Scientist: This site on an N-acetyltransferase from Trueperella sets a greasy helix beside strands bearing acidic and polar side chains. How does a nanobody cover the first while satisfying the second?

The target is: MPLRVEHNEAQARFEIFANDERVGLVEYVRNGDAVIFTHTEVSPSVSGQGVGTALVRSALDDVRERGLTAVPICPFVVGYLEKHIGDYRAEGGKVRGATSEDYALILW

The starting nanobody is: EVQLVESGGGLVQPGRSLTLSCAASGFTISTYLMGWYRQAPGKQRELVAAIYYGDTALADSVKGRFTISRDNAKNSIYLQMNSLRPEDTALYYCAALNLRPKRRYWGQGTQVTVSS

A model of the two together, with the target as the first chain:
């Protein structure tokens, strides 16, 4: 199944397409160098097929290549990084936990 | 229908402790981003603690003194406030955010006054 990830900067999200249909997204909020990942969706029609993992990996690769810091809040990104943070940092990726200031941006 | 009700505020001396409670009704808190805000007279409202699933965050000004917790069975969050200082004097209120659909609820607040 061909998957394609696009960064929709105007809507602050990464989108994943299967056969040119959008089947998932991960949303973020920027705070300086931080990319705060707030919400992840995957269409039920492709659930369990690694679509969410491919989406989040591509989004984190983009953050790393831009020299930005990933801040995981949504459970899917938290879960992904619990398994892959060592590899991500070894490749030059920066990650930190969410602060009260990060949460304030989202709550407010 | 949706309510957040804070309790546990009061007048205490510096160095003492209080526990604030926030009971939610009309929705289930387990998937919400929950937080405690405070606002002192003449100051902007500030987030002092947040909890989302298993993650918590505290403002630097209260780290080591305050703890946030959640009891899903009681549909409530708590703020344990130790080693209280006069600058902790504020109206404390509970907030809940559902990120999708984006919905935000506020409580009415409970007053905490720390004074000799």
């Amino acid at each position: 199944m061909p998957l394609r990830v696009e960064h929709n900067e105007a809507q602050a999200r990464f989108e994943i397409f299967a056969n040119d249909e959008r089947v998932g997204l991960v949303e973020y909020v920027r705070n300086g160098d931080a990319v705060i990942f707030t919400h992840t969706e995957v269409s039920p029609s492709v659930s369990g097929q690694g679509v969410g993992t491919a989406l989040v990996r591509s989004a984190l690769d983009d953050v790393r290549e831009r020299g930005l810091t990933a801040v995981p809040i949504c459970p899917f990104v938290v879960g992904y990084l619990e398994k892959h943070i060592g590899d991500y940092r070894a490749e030059g990726g920066k990650v930190r936990g969410a602060t009260s200031e990060d949460y304030a941006l989202i709550l407010w | 229908e949706v309510q957040l009700v804070e309790s546990g505020g009061g007048l205490v001396q510096p160095g003492r402790s209080l526990t604030l409670s926030c009971a939610a009704s009309g929705f289930t808190i387990s998937t919400y981003l929950m937080g405690w805000y405070r606002q002192a007279p003449g100051k902007q409202r500030e987030l002092v603690a947040a909890i989302y699933y298993g993650d918590t965050a505290l403002a630097d000004s209260v780290k080591g003194r305050f703890t946030i917790s959640r009891d899903n069975a009681k549909n409530s969050i708590y703020l344990q406030m130790n080693s209280l200082r006069p600058e902790d004097t504020a109206l404390y209120y509970c907030a809940a955010l559902n990120l999708r659909p984006k919905r935000r609820y506020w409580g009415q607040g409970t007053q905490v006054t720390v004074s000799s």

Colleague: Initially, binder Leu33, Leu47 and Leu97 cover a patch formed by target Tyr103, Ile106 and Leu107, while CDR3 also reaches the strands. Numbering is sequential along each chain, not an antibody scheme. All the structures and binding effects here come from calculation rather than experiment.

Scientist: With that design as the baseline, what does Arg104Leu in CDR3 do?

Colleague: It is predicted to be tolerated, and the baseline stays. Arginine hydrogen-bonds to the target's Leu107 backbone and rests against Trp108, whereas leucine only grazes Leu107. A new hydrogen bond from binder Lys102 to the target's Ile106 backbone may compensate.

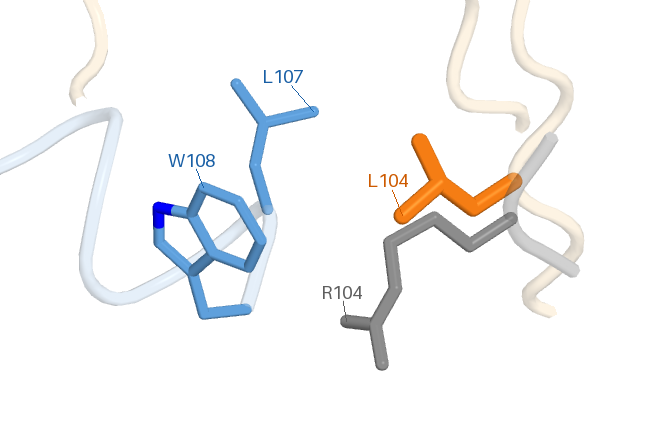
Arg104Leu, with the old side chain gray, the new one orange, and target Leu107 and Trp108 blue. Only one of the repeated predictions is pictured each time, with dashes for its possible hydrogen bonds; the text goes by what most predictions agree on, which may be fewer bonds.

Scientist: What about Asp55Trp in CDR2, with Arg100His and Arg104Val in CDR3?

Colleague: This mutant is a far poorer predicted binder. It removes side chains that bond to target Tyr103, Glu41 and the Leu107 backbone, respectively. No reliable pose emerges, so the new contacts are unknown.

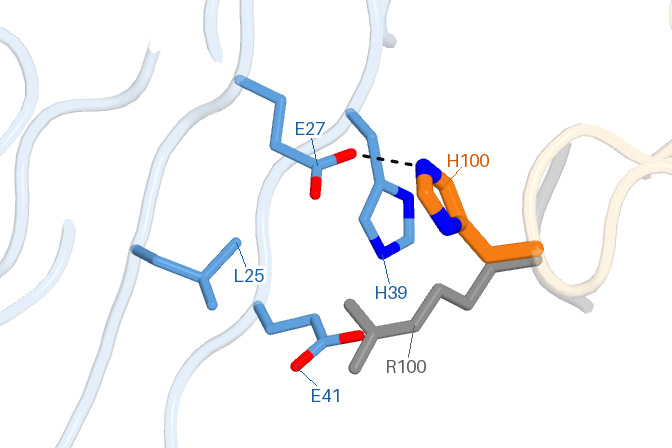
Arg100His near target Glu27, His39 and Glu41.

Scientist: And Leu99His, Arg100Asn and Arg104Phe, all in CDR3?

Colleague: They underperform in silico. His99 adds target His39 to the existing Thr38 contact, and Phe104 lies against target Leu107, but Asn100 gives up the salt bridge to target Glu41. Other binder contacts with target Tyr103 and Leu107 also disappear, and no single mutation can be blamed.

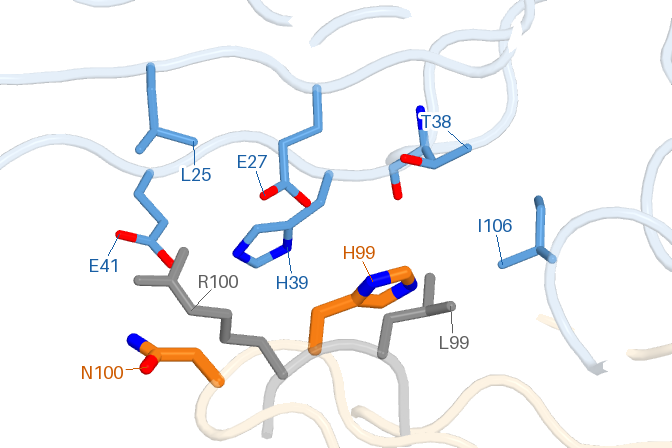
Arg100Asn and Leu99His beside target Thr38, His39 and Glu41.

Scientist: How does Ala50Leu in CDR2 fare with Leu97Gly and Arg100Glu in CDR3?

Colleague: It comes out far behind in the prediction. The pose shifts, with residue 50 leaving target Tyr103 for Ser100, Glu101, Ala104 and Trp108. Gly97 loses leucine's grip on the helix, and Glu100 finds no lasting partner, perhaps repelled by the acidic strands.

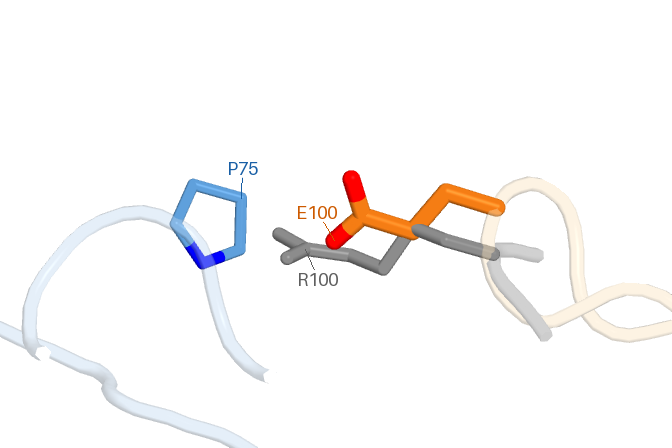
Arg100Glu and target Pro75, with the old binder overlaid on the new pose.

Scientist: What does Asp55Val do alone?

Colleague: It is predicted to bind worse. Valine touches target Ile73 and bonds to target Tyr103 through its backbone, but that apparently cannot replace aspartate's polar side chain.

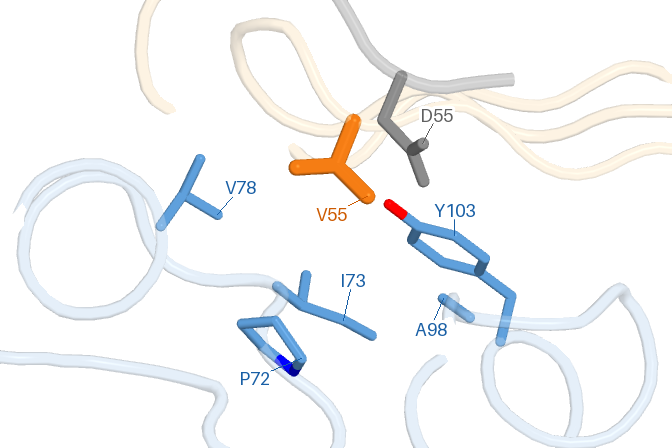
Asp55Val near target Ile73 and Tyr103.

Scientist: And Leu99Val, Arg100Thr and Arg104Gly together?

Colleague: They are predicted to be damaging. Val99 barely reaches target Thr38, and Gly104 only skims target Trp108. Thr100 keeps contact with target His39 but trades the Glu41 salt bridge for a hydrogen bond to Glu27. These effects cannot be separated here.

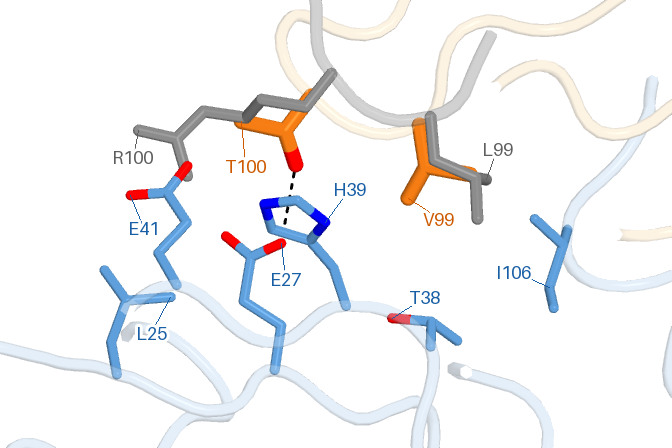
Arg100Thr and Leu99Val with target Glu27, Thr38, His39 and Glu41.

Scientist: What happens with Leu33Asp in CDR1?

Colleague: It is predicted to bind far worse, with no dependable pose. Leucine nestles against target Tyr103, Ile106 and Leu107. A carboxylate there would probably shed water without finding a compensating charge.

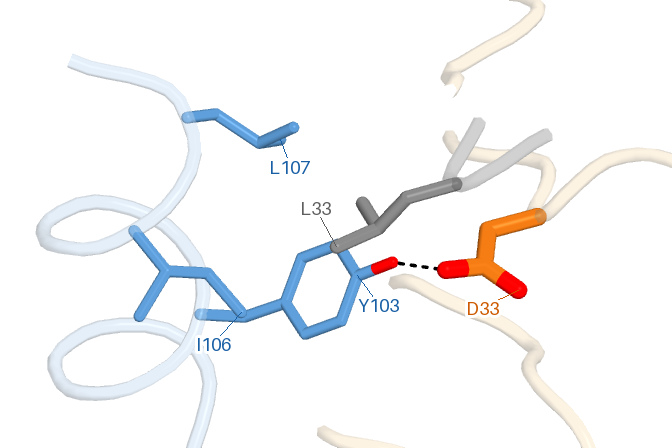
Leu33Asp beside target Tyr103, Ile106 and Leu107.

Scientist: What about Gly35Phe, Tyr52Leu and Arg100Tyr, one in each CDR?

Colleague: That is a poorer predicted binder. Phe35 reaches target Tyr103 and Leu107, but binder Leu33, Tyr37 and Leu47 all lose that leucine, suggesting the ring crowds them out. Leu52 retains little of tyrosine's packing on target Ile73 and Tyr103, and Tyr100 meets target Glu41 without a salt bridge.

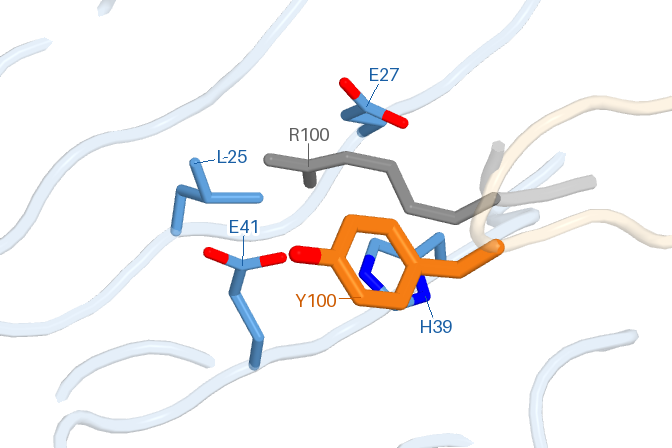
Arg100Tyr near target His39 and Glu41.

Scientist: And Arg104Gly by itself?

Colleague: It comes out ahead in the prediction and becomes the baseline. Arginine's contacts with target Leu107 and Trp108 vanish without replacement, so contacts don't explain the gain. Glycine may let the loop bend more comfortably. This also suggests that the earlier triple mutant containing it suffered from its changes at 99 or 100.

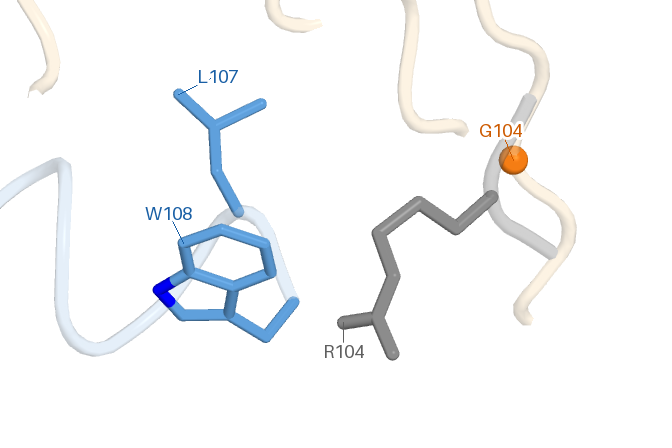
Arg104Gly beside target Leu107 and Trp108.

Scientist: From there, what does Gly104Lys do?

Colleague: It underperforms in silico. Unlike glycine, lysine lies against target Leu107 and Trp108 and hydrogen-bonds to both backbones. Immobilizing and desolvating a long, charged side chain may cost more than those bonds return.

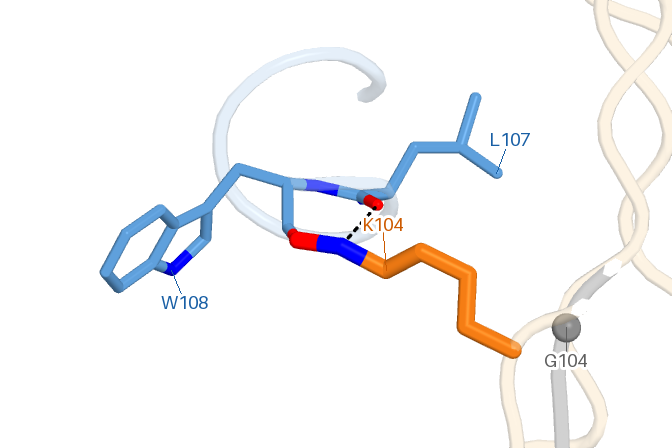
Gly104Lys beside target Leu107 and Trp108.

Scientist: How about Ala59Ser in CDR2?

Colleague: It comes out level in the prediction and is not kept. Either residue merely brushes target Ser100, so the hydroxyl seems to have little to do.

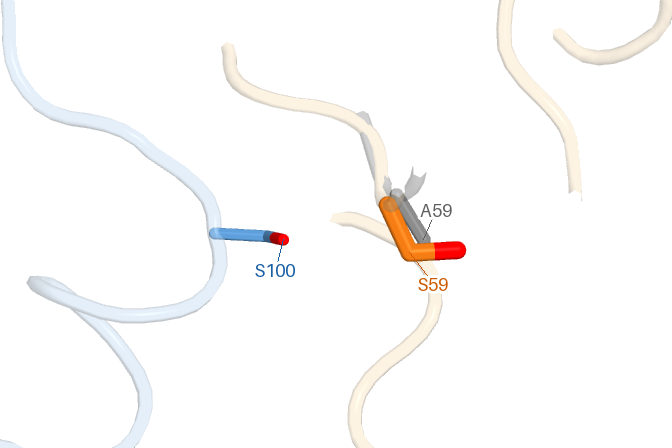
Ala59Ser near target Ser100.

Scientist: And Asp55Gly?

Colleague: It is predicted to bind worse. The hydrogen bond to target Tyr103 goes, and binder Leu97 slips off target Ile106. As with valine, the polar side chain appears to be missed.

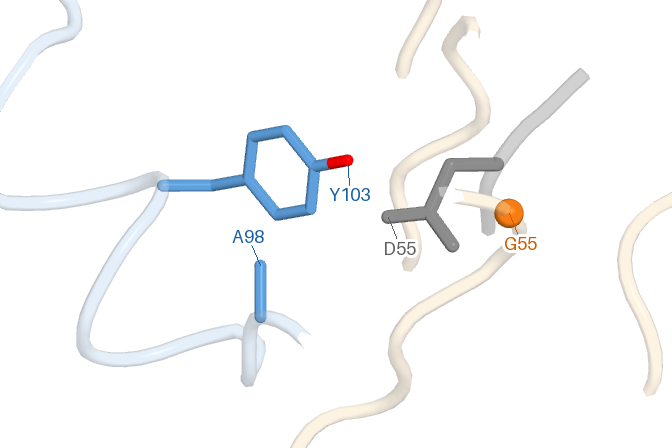
Asp55Gly near target Ala98 and Tyr103.

Scientist: What about Asp55Gln and Leu58Ile in CDR2, with Pro101Thr in CDR3?

Colleague: This mutant outperforms the baseline in silico, and all three mutations carry forward. The longer Gln55 bonds to the target's Ile73 backbone instead of Tyr103. Residue 58 still only grazes target Ser100, and residue 101 still has no steady partner. Binder Tyr52 moves from target Tyr103 to Pro75, and binder Lys102 takes over a salt bridge to target Glu27 that Arg100 makes in the outgoing baseline. Removing proline might reshape CDR3, but no mutation earns individual credit.

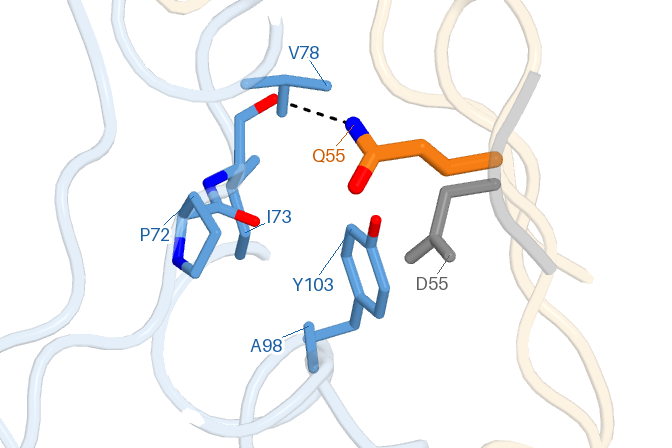
Asp55Gln near target Ile73 and Tyr103.

Scientist: How do Tyr52His, Leu97Ile and Leu99Tyr fare?

Colleague: They are predicted to be severely damaging. The original residues contact the target at Ile73 and Pro75, at Ile106 and Leu107, and at Thr38, respectively. Three patches change at once, and without a trustworthy pose the cause is unresolved.

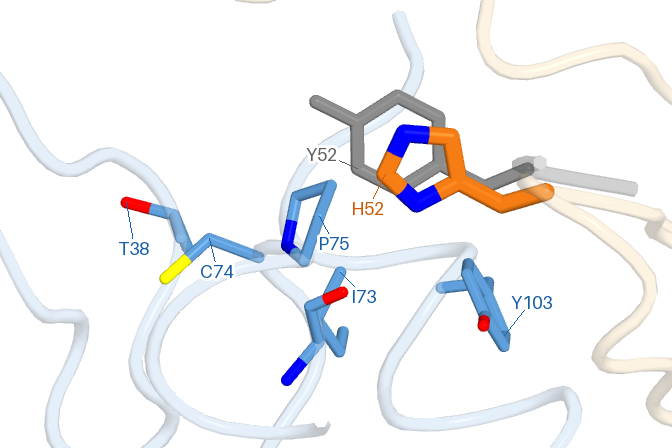
Tyr52His near target Ile73, Pro75 and Tyr103.

Scientist: And Tyr52Met alone?

Colleague: It is a far poorer predicted binder. Tyrosine sits against target Ile73 and Pro75, while methionine scarcely reaches target Ile73 and Tyr103. This loop seems to favor a broad, rigid ring over a flexible hydrophobic chain.

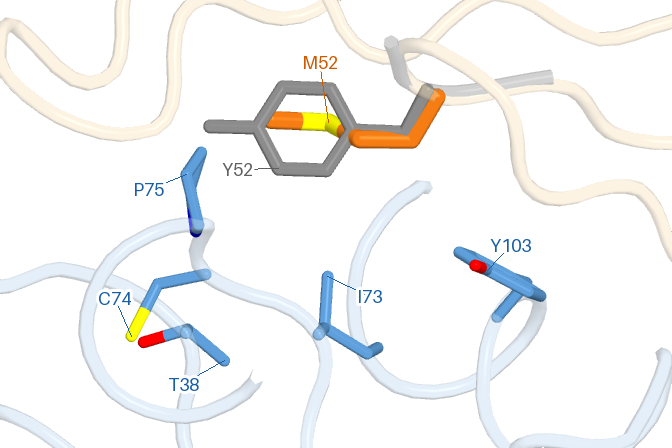
Tyr52Met near target Ile73, Pro75 and Tyr103.

Scientist: What of Leu97Lys, Arg103Asp and Gly104Thr in CDR3?

Colleague: They are predicted to be tolerated, leaving the baseline unchanged. Lys97 still leans on target Leu107 and now bonds to the Ile106 backbone, so its hydrocarbon stem may stand in for leucine. Binder residue 103 stays unengaged, and Thr104 skims target Leu107. Binder Arg45 and Leu99 pick up target Trp108 and Ile106, respectively.

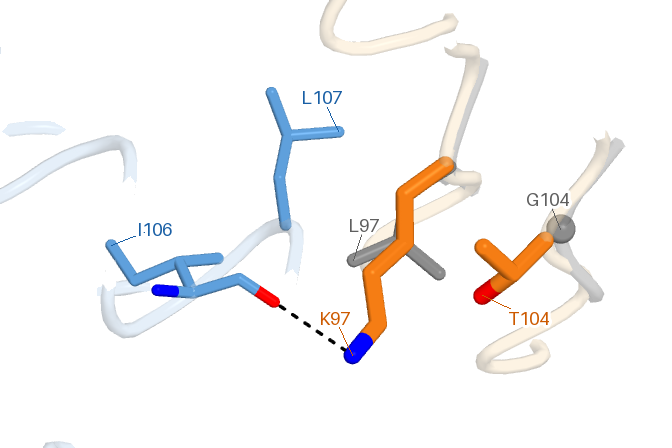
Leu97Lys and Gly104Thr beside target Ile106 and Leu107.

Scientist: What does Lys102Ala in CDR3 do?

Colleague: It comes out behind in the prediction. Alanine loses the salt bridge to target Glu27 and gains nothing, which suggests that the charge pair contributes.

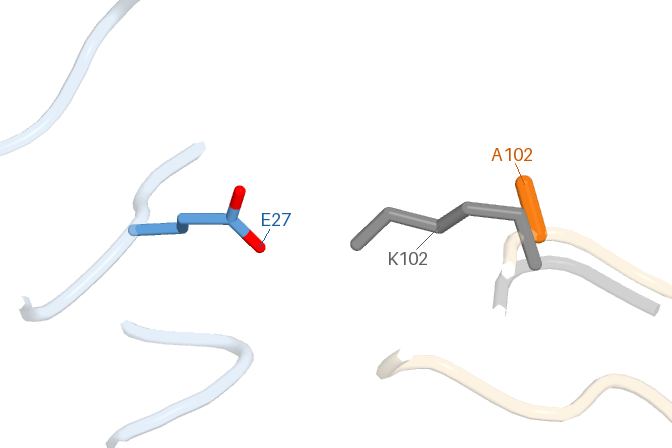
Lys102Ala near target Glu27.

Scientist: And Gln55Val and Ala57Ser in CDR2, with Leu97Asp?

Colleague: That mutant is predicted to bind far worse, with no credible pose. Glutamine's bond to target Ile73 is forfeited, a hydroxyl appears where alanine meets target Thr99 and Tyr103, and an acid replaces leucine on the greasy helix. Any of these could contribute.

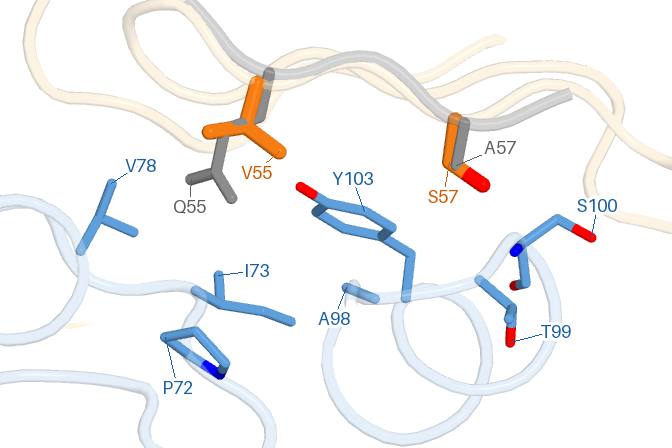
Ala57Ser and Gln55Val with target Ile73, Thr99 and Tyr103.

Scientist: How about Gln55Trp?

Colleague: It underperforms heavily in silico. Tryptophan rests on target Pro75 and Val78 but loses the hydrogen bond to the Ile73 backbone. Bulk seems a poor substitute for a smaller polar group here.

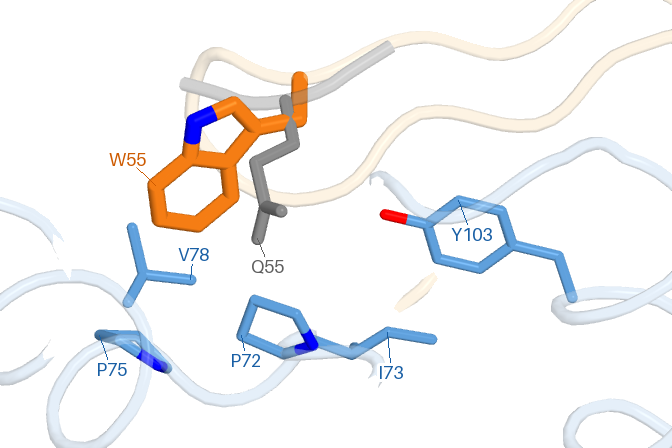
Gln55Trp near target Ile73, Pro75 and Val78.

Scientist: Which design is best overall?

Colleague: The one carrying Asp55Gln, Leu58Ile, Pro101Thr and Arg104Gly. It is a far better predicted binder than the start, with a confidently modelled interface, although binder Asp60 sits near the like-charged target Glu101.

Its sequence is: EVQLVESGGGLVQPGRSLTLSCAASGFTISTYLMGWYRQAPGKQRELVAAIYYGQTAIADSVKGRFTISRDNAKNSIYLQMNSLRPEDTALYYCAALNLRTKRGYWGQGTQVTVSS

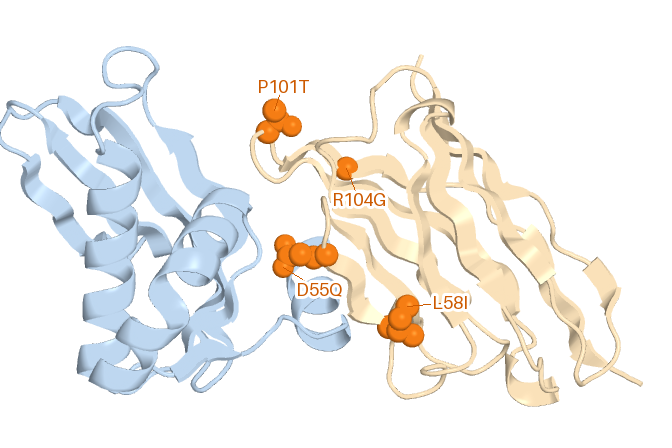
The final complex, with the target pale blue, the binder pale orange and side chains that differ from the start as orange spheres.

Scientist: So what does this target want from a binder?

Colleague: The predictions favor a hydrophobic face over target Tyr103, Ile106, Leu107 and Trp108, supplied by binder Leu33, Ala50 and Leu97 together with framework Tyr37, Leu47 and Trp106. Against the target's Ile73 and Pro75, they favor tyrosine at binder position 52 and a modestly sized hydrogen-bonding side chain, such as glutamine, at 55. In CDR3, they favor Lys102 opposite target Glu27 and glycine at 104. Leu99 and Arg100 also look worth keeping against target Thr38 and His39, though that evidence comes only from combined mutations.

They disfavor acids on the hydrophobic face, replacing Tyr52, and valine, glycine or tryptophan at 55. They also argue against a long cationic side chain at 104, even though it makes more contacts than glycine.